User: The target is a DNA mismatch repair protein from Microbacterium, possibly just one domain of it.

Target sequence: MTMTMTEQTAAALGDALRPVAVRRGLWRVVDAAGRIVGHLEARDDETGCRFIARRFHAASGRLRTIGEFWSAREAAECLRWSR

Starting nanobody, numbered sequentially: DVQLVESGGGLVQAGGSLRVSCAASGRTSSLFVTGWFRQAPGKEREFVAAIFWRSGSTYYADSVKGRFTISRDSAKNTVYLQMNSLKPEDTAVYYCAAEDKNRLLTSAYQDDLDYWGQGTQVTVSS

Advisor: All structures and binding effects discussed here are computed; none has been measured.

User: The first candidate is Glu99Tyr + Ala108Gly, in the binder's CDR3. Glu99 forms a salt bridge with the target's Arg80 and lies near its Glu77, while Ala108 rests on its Leu17. What happens?

Advisor: Predicted affinity falls sharply, and no reliable pose emerges. Losing the salt bridge could be responsible, as could a more flexible loop with glycine.

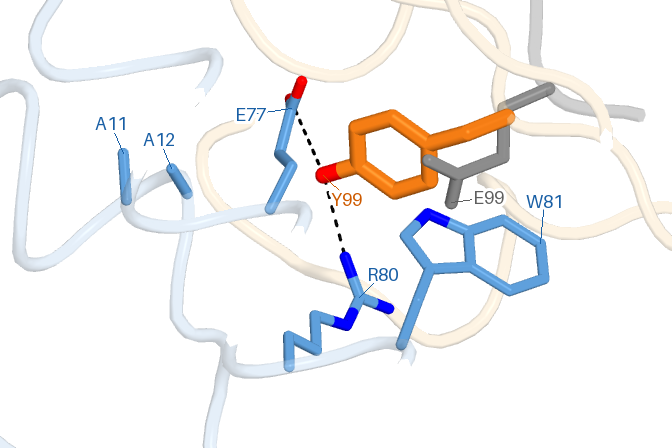
Glu99Tyr near the target's Glu77, Arg80 and Trp81, with the old side chain gray, the new one orange and target residues blue. Each close-up shows one of several predicted models, with close polar atoms joined by dashes; the text counts only contacts that most of the models share.

User: What about Tyr59His + Leu105Val? Tyr59, in CDR2, lies against the target's Phe69, Cys78 and Trp81 and hydrogen-bonds to its Glu77 backbone. Leu105, in CDR3, meets its Ala11 and Ala12.

Advisor: The pair is expected to hurt. The pose is uncertain, but both side chains shrink, which may leave nonpolar surface uncovered.

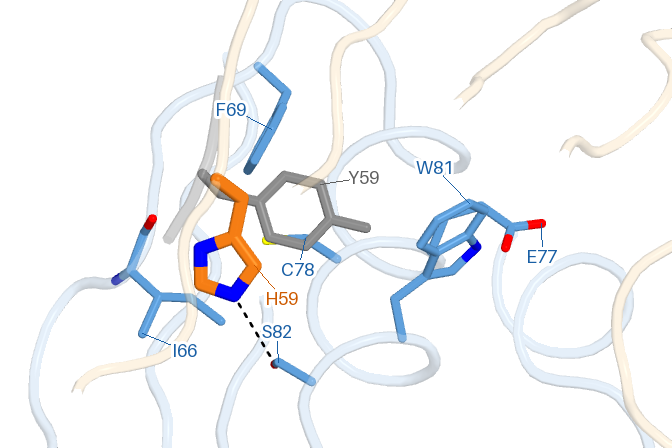
Tyr59His beside the target's Phe69, Cys78 and Trp81.

User: And Gln110Arg? This CDR3 glutamine only grazes the target's Trp81.

Advisor: Predicted affinity is essentially unchanged. The arginine just brushes the target's Arg80, probably too peripheral a contact to matter. The starting design remains the running best.

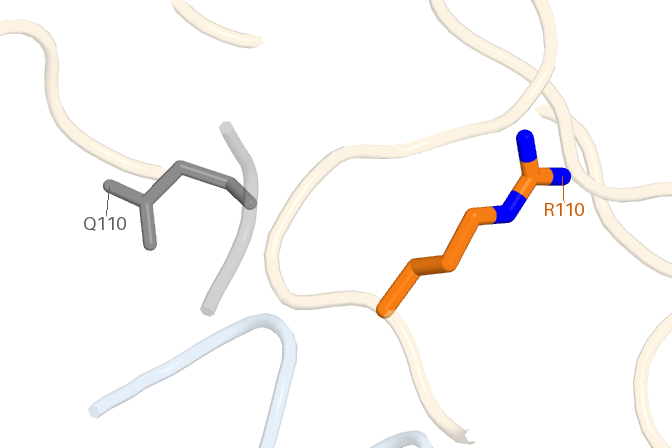
Gln110Arg, with the old binder laid onto the new pose and no target residue close enough to draw.

User: Take Thr34Leu + Ser107Leu. Thr34, in CDR1, skims the target's Trp81, and Ser107, in CDR3, skims its Asp15 and Arg80.

Advisor: The modelled interface deteriorates. Both new leucines remain marginal, and the binder's Leu104 gains the target's Gln8 and Ala11, so the contacts don't explain the decline.

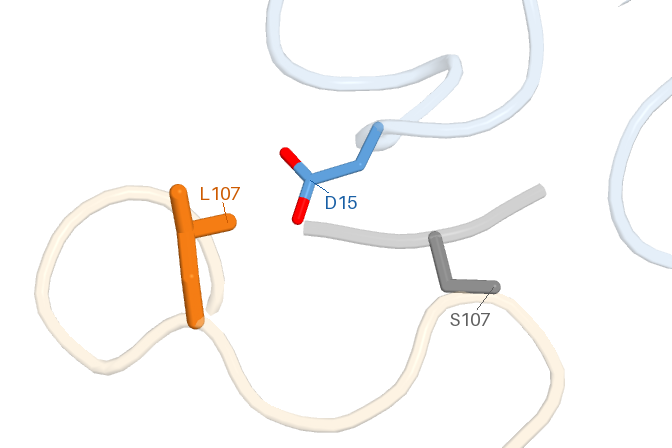
Ser107Leu near the target's Asp15, with the old binder laid onto the new pose.

User: How does Ser57Thr + Leu105Pro fare? Ser57, in CDR2, touches the target's Phe69, and Leu105 sits on its Ala11 and Ala12.

Advisor: Predicted affinity stays about level, and neither substitution is kept. Threonine retains Phe69, while proline meets the target's Arg80 instead, perhaps trading one modest contact for another.

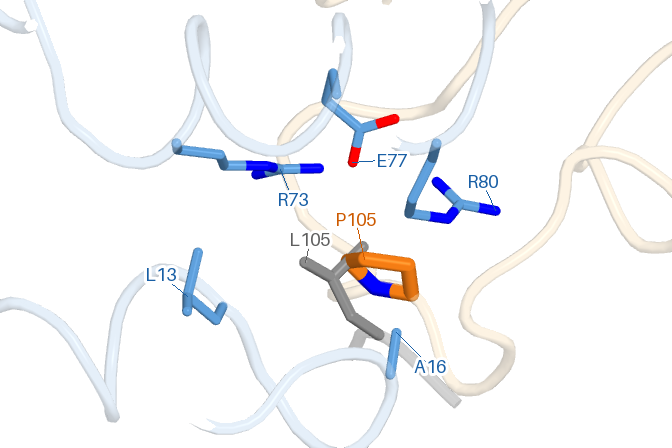
Leu105Pro near the target's Arg73, Glu77 and Arg80, with the old binder laid onto the new pose.

User: Consider Glu99Gln + Arg103Tyr. Glu99 pairs with the target's Arg80, and Arg103, also in CDR3, brings a like charge close to that arginine.

Advisor: Predicted affinity decreases steeply, with no dependable pose. Removing Arg103 should ease repulsion, so the lost charge at 99 is the likelier cause, though it isn't isolated.

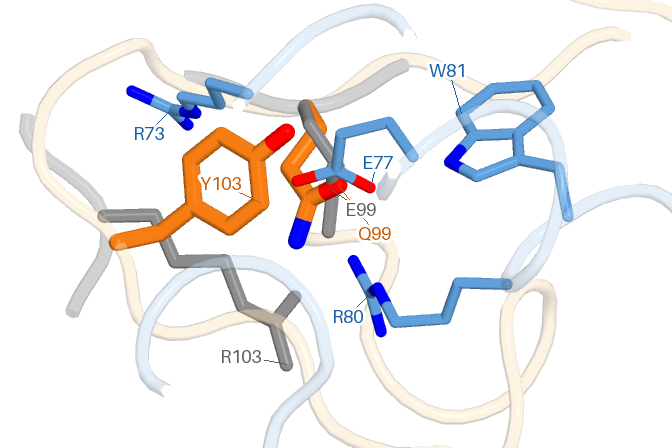
Glu99Gln + Arg103Tyr laid onto the earlier pose, near the target's Arg73, Glu77 and Arg80.

User: What of Phe32Gln + Phe52Val + Tyr109Phe? Phe32, in CDR1, covers the target's Arg73, Glu74 and Glu77. Phe52, in CDR2, covers its Phe69, Glu74 and Glu77, and Tyr109, in CDR3, hardly reaches its Arg80.

Advisor: These are expected to hurt badly, and the binder cannot be placed with confidence. Two rings leave the same target helix, where they probably shield the nonpolar stems of charged side chains.

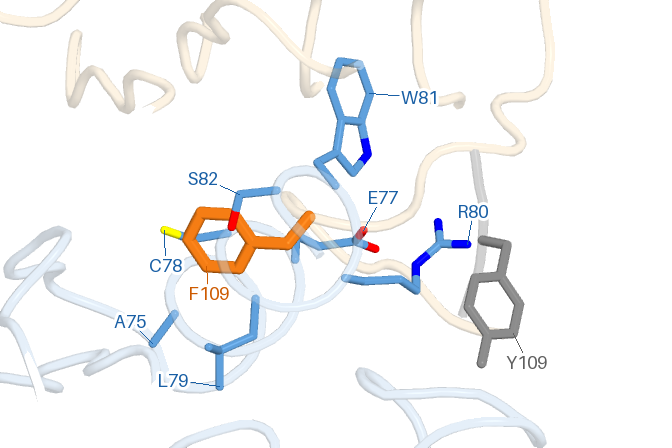
Tyr109Phe laid onto the earlier pose, near the target's Arg80 and Trp81.

User: And Tyr59Ile alone? Tyr59 has that hydrogen bond to the target's Glu77 backbone, plus contacts with its Phe69, Cys78 and Trp81.

Advisor: Predicted affinity rises, making this the running best. Isoleucine keeps only Phe69 and Cys78, but the pose shifts and the binder's Leu104 gains the target's Ala11, Ala12 and Arg73. A compact, branched hydrophobic side chain may let the binder seat better, outweighing the lost hydrogen bond.

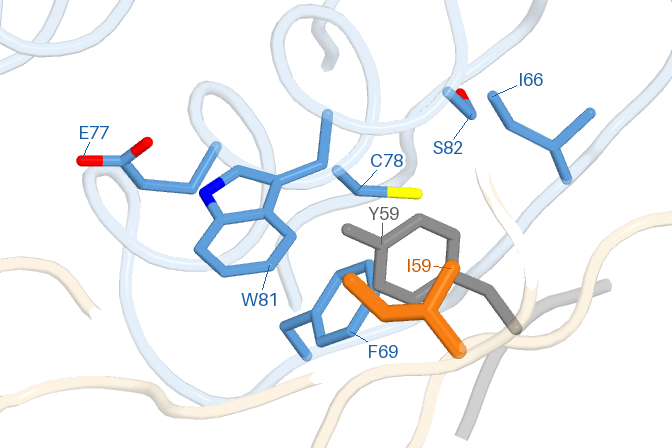
Tyr59Ile beside the target's Phe69, Cys78 and Trp81.

User: On that background, what does Gly35Phe + Leu104Tyr + Gln110Arg do? Gly35, in CDR1, scarcely meets the target's Trp81. Leu104, in CDR3, contacts its Gln8, Ala11, Ala12 and Arg73, and Gln110 now has a backbone hydrogen bond with its Arg80.

Advisor: The modelled interface improves, and all three carry forward. Phe35 presses against Trp81, Tyr104 keeps the leucine's contacts except Gln8, and Arg110 has no stable partner. As the pose moves, Glu99 gains a salt bridge to the target's Arg73, the binder's Val33 and Ala50 leave Trp81, and its Phe47 leaves the target's Ser82. Filling the space beside Trp81 with a ring is a plausible benefit, but no substitution can take sole credit.

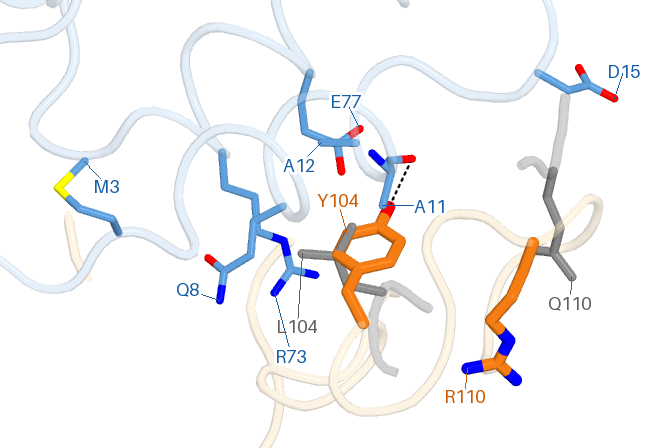
Leu104Tyr + Gln110Arg, with the target's Gln8, Ala11, Ala12 and Arg73.

User: What about Phe32Tyr + Ser57Gly? Phe32 now rests on the target's Arg73 and Glu74, and Ser57 on its Phe69.

Advisor: Predicted affinity falls a long way. Tyr32 keeps both contacts and hydrogen-bonds to the target's Ser71, and Ile59 gains its Trp81, but Gly57 loses Phe69. That loss, a looser CDR2 or an awkwardly placed hydroxyl may outweigh the gains.

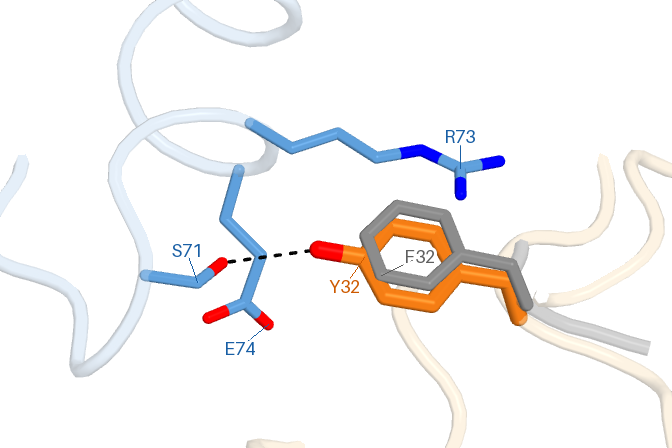
Phe32Tyr beside the target's Ser71, Arg73 and Glu74.

User: And Ile59Tyr + Tyr104Trp? Ile59 touches the target's Cys78, and Tyr104 its Ala11, Ala12 and Arg73.

Advisor: The modelled interface deteriorates severely, leaving no trustworthy pose. Restoring Tyr59 undoes an earlier gain, and the two larger side chains may not fit the shifted arrangement.

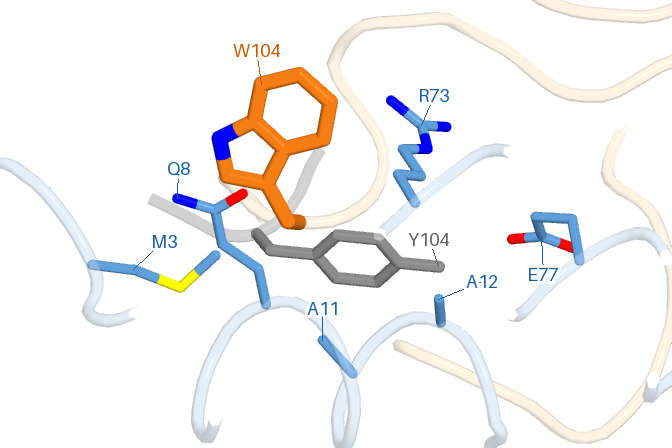
Tyr104Trp near the target's Ala11, Ala12 and Arg73.

User: Take Asp100Lys + Tyr104Leu. The backbone of Asp100, in CDR3, hydrogen-bonds to the target's Arg73, and Tyr104 lies on that arginine and the two alanines.

Advisor: Predicted affinity increases, so this becomes the running best. Lys100 keeps the backbone bond, while Leu104 has no lasting contact. The binder's Asp62 gains a backbone-to-backbone hydrogen bond with the target's Arg83. Its Arg103 gains a backbone bond with the target's Gln8, though its charge approaches Arg73. CDR3 may settle more favorably, but the two effects can't be separated.

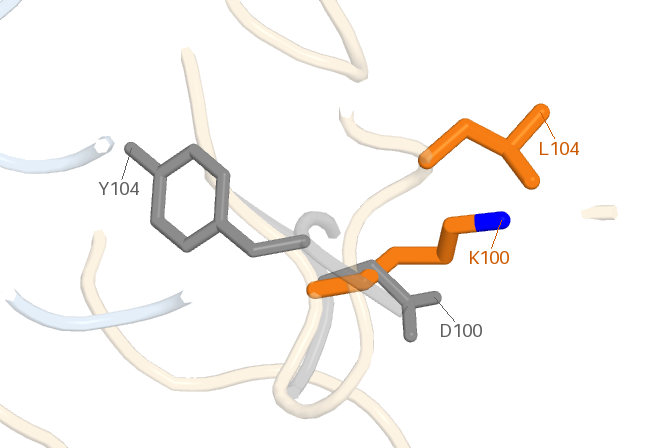
Asp100Lys + Tyr104Leu, with the old binder laid onto the new pose and no target residue close enough to draw.

User: How about Phe32Trp alone, where the phenylalanine sits against the target's Arg73 and Glu74?

Advisor: It is expected to hurt greatly. Tryptophan holds only Arg73, while the binder's Phe52 loses the target's Phe69 and its Arg103 loses the bond to Gln8. The larger ring probably disturbs the surrounding fit.

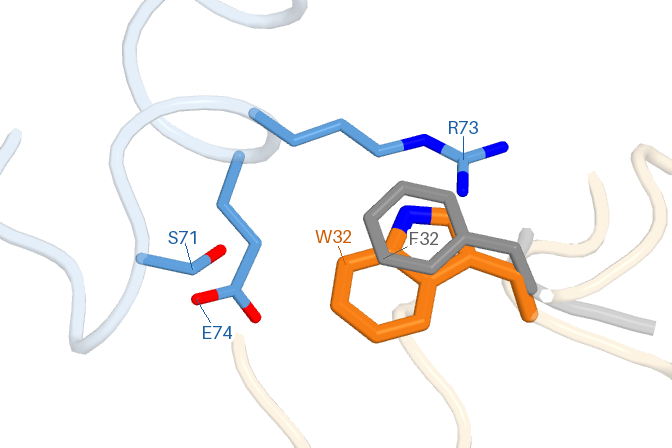
Phe32Trp beside the target's Ser71, Arg73 and Glu74.

User: And Phe32Leu, at that same contact with Arg73 and Glu74?

Advisor: Predicted affinity decreases sharply, and no convincing pose remains. Hydrophobicity alone seems insufficient: the site appears to need a flat ring of phenylalanine's size.

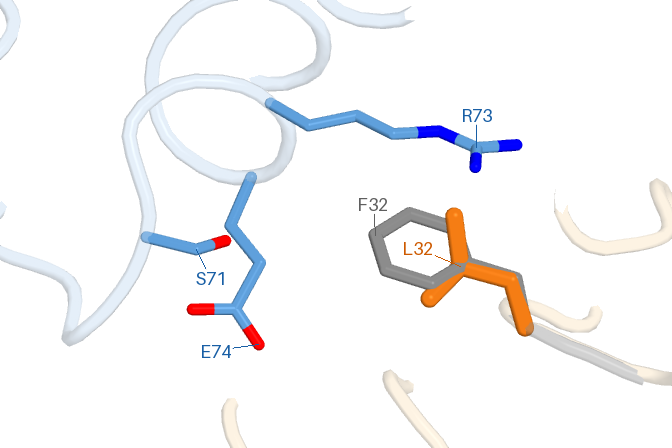
Phe32Leu laid onto the earlier pose, near the target's Ser71, Arg73 and Glu74.

User: What does Phe32Trp + Phe52Asp give? Phe32 meets the target's Arg73 and Glu74, and Phe52 spans its Phe69, Glu74 and Glu77.

Advisor: The modelled interface deteriorates drastically, with the pose unresolved. Aspartate would put negative charge beside two glutamates, but Trp32 is damaging by itself, so the aspartate's share is unknown.

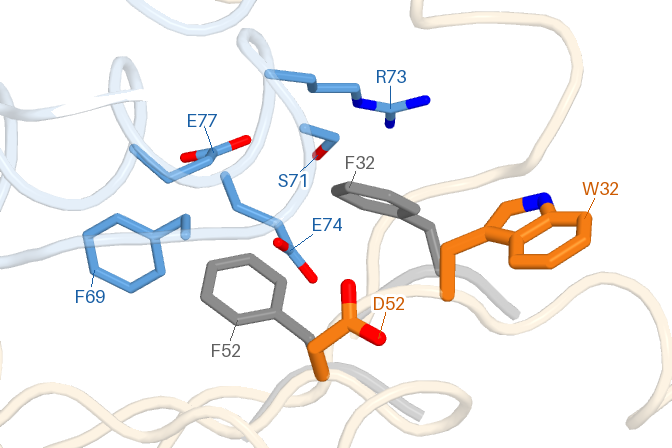
Phe32Trp + Phe52Asp laid onto the earlier pose, near the target's Phe69, Arg73, Glu74 and Glu77.

User: And Ile59Leu + Glu99Ile? Ile59 contacts the target's Phe69 and Cys78, while Glu99 forms a salt bridge with its Arg73, near its Glu77.

Advisor: Predicted affinity falls heavily, and the placement is unreliable. Once more a large loss accompanies removing the charge at 99, although leucine's different branching at 59 could contribute.

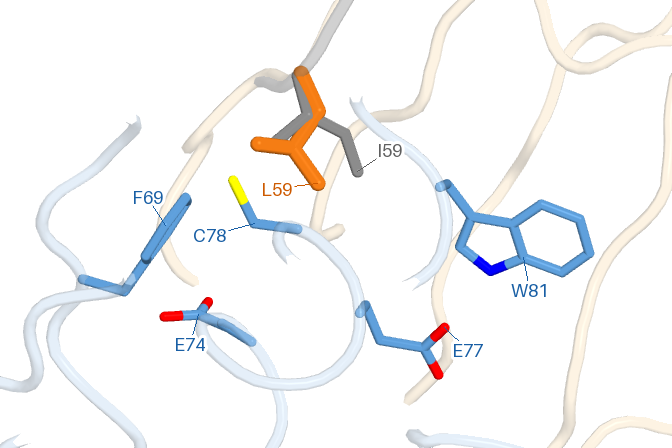
Ile59Leu + Glu99Ile laid onto the earlier pose, near the target's Phe69, Glu77 and Cys78.

User: Which design is best overall, and what does this target want?

Advisor: The best carries Gly35Phe + Tyr59Ile + Asp100Lys + Gln110Arg, with position 104 back to leucine. Its predicted affinity is far above the start's, and its modelled interface is confident.

Final sequence: DVQLVESGGGLVQAGGSLRVSCAASGRTSSLFVTFWFRQAPGKEREFVAAIFWRSGSTIYADSVKGRFTISRDSAKNTVYLQMNSLKPEDTAVYYCAAEKKNRLLTSAYRDDLDYWGQGTQVTVSS

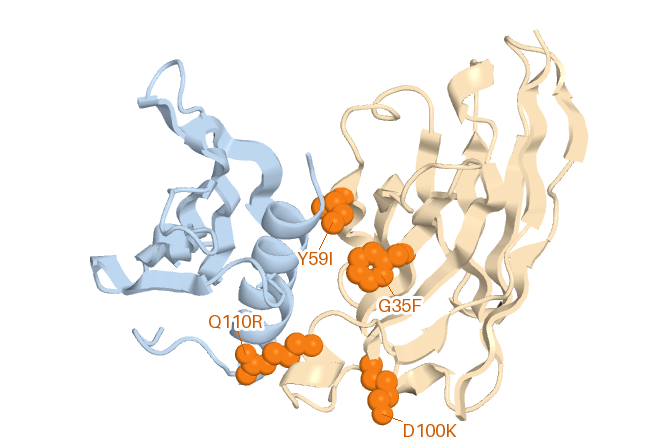
The final complex, with the target pale blue, the binder pale orange and side chains that differ from the start as orange spheres.

The predictions favor nonpolar coverage of the target's helix around Arg73 to Trp81 and the neighboring Phe69. The binder's Phe32 lies on Arg73 and Glu74, Phe52 on Phe69, Glu74 and Glu77, and Phe35, Phe37 and Phe47 gather around Trp81. Isoleucine at 59 is favored over tyrosine against Phe69 and Cys78, and serine or threonine at 57 keeps contact with Phe69.

Polar contacts complete the modelled interface. The binder's Glu99 and the backbones of Lys100 and Lys101 hold the target's Arg73, Ser55 bonds to its Glu74, and Asp111 pairs with its Arg80. Positions 104 and 110 appear more tolerant.

Above all, the predictions argue against replacing Phe32, where both a larger ring and an aliphatic side chain are expected to hurt on their own. They also discourage neutralizing Glu99 or removing the ring at 52, though that evidence comes only from combined substitutions.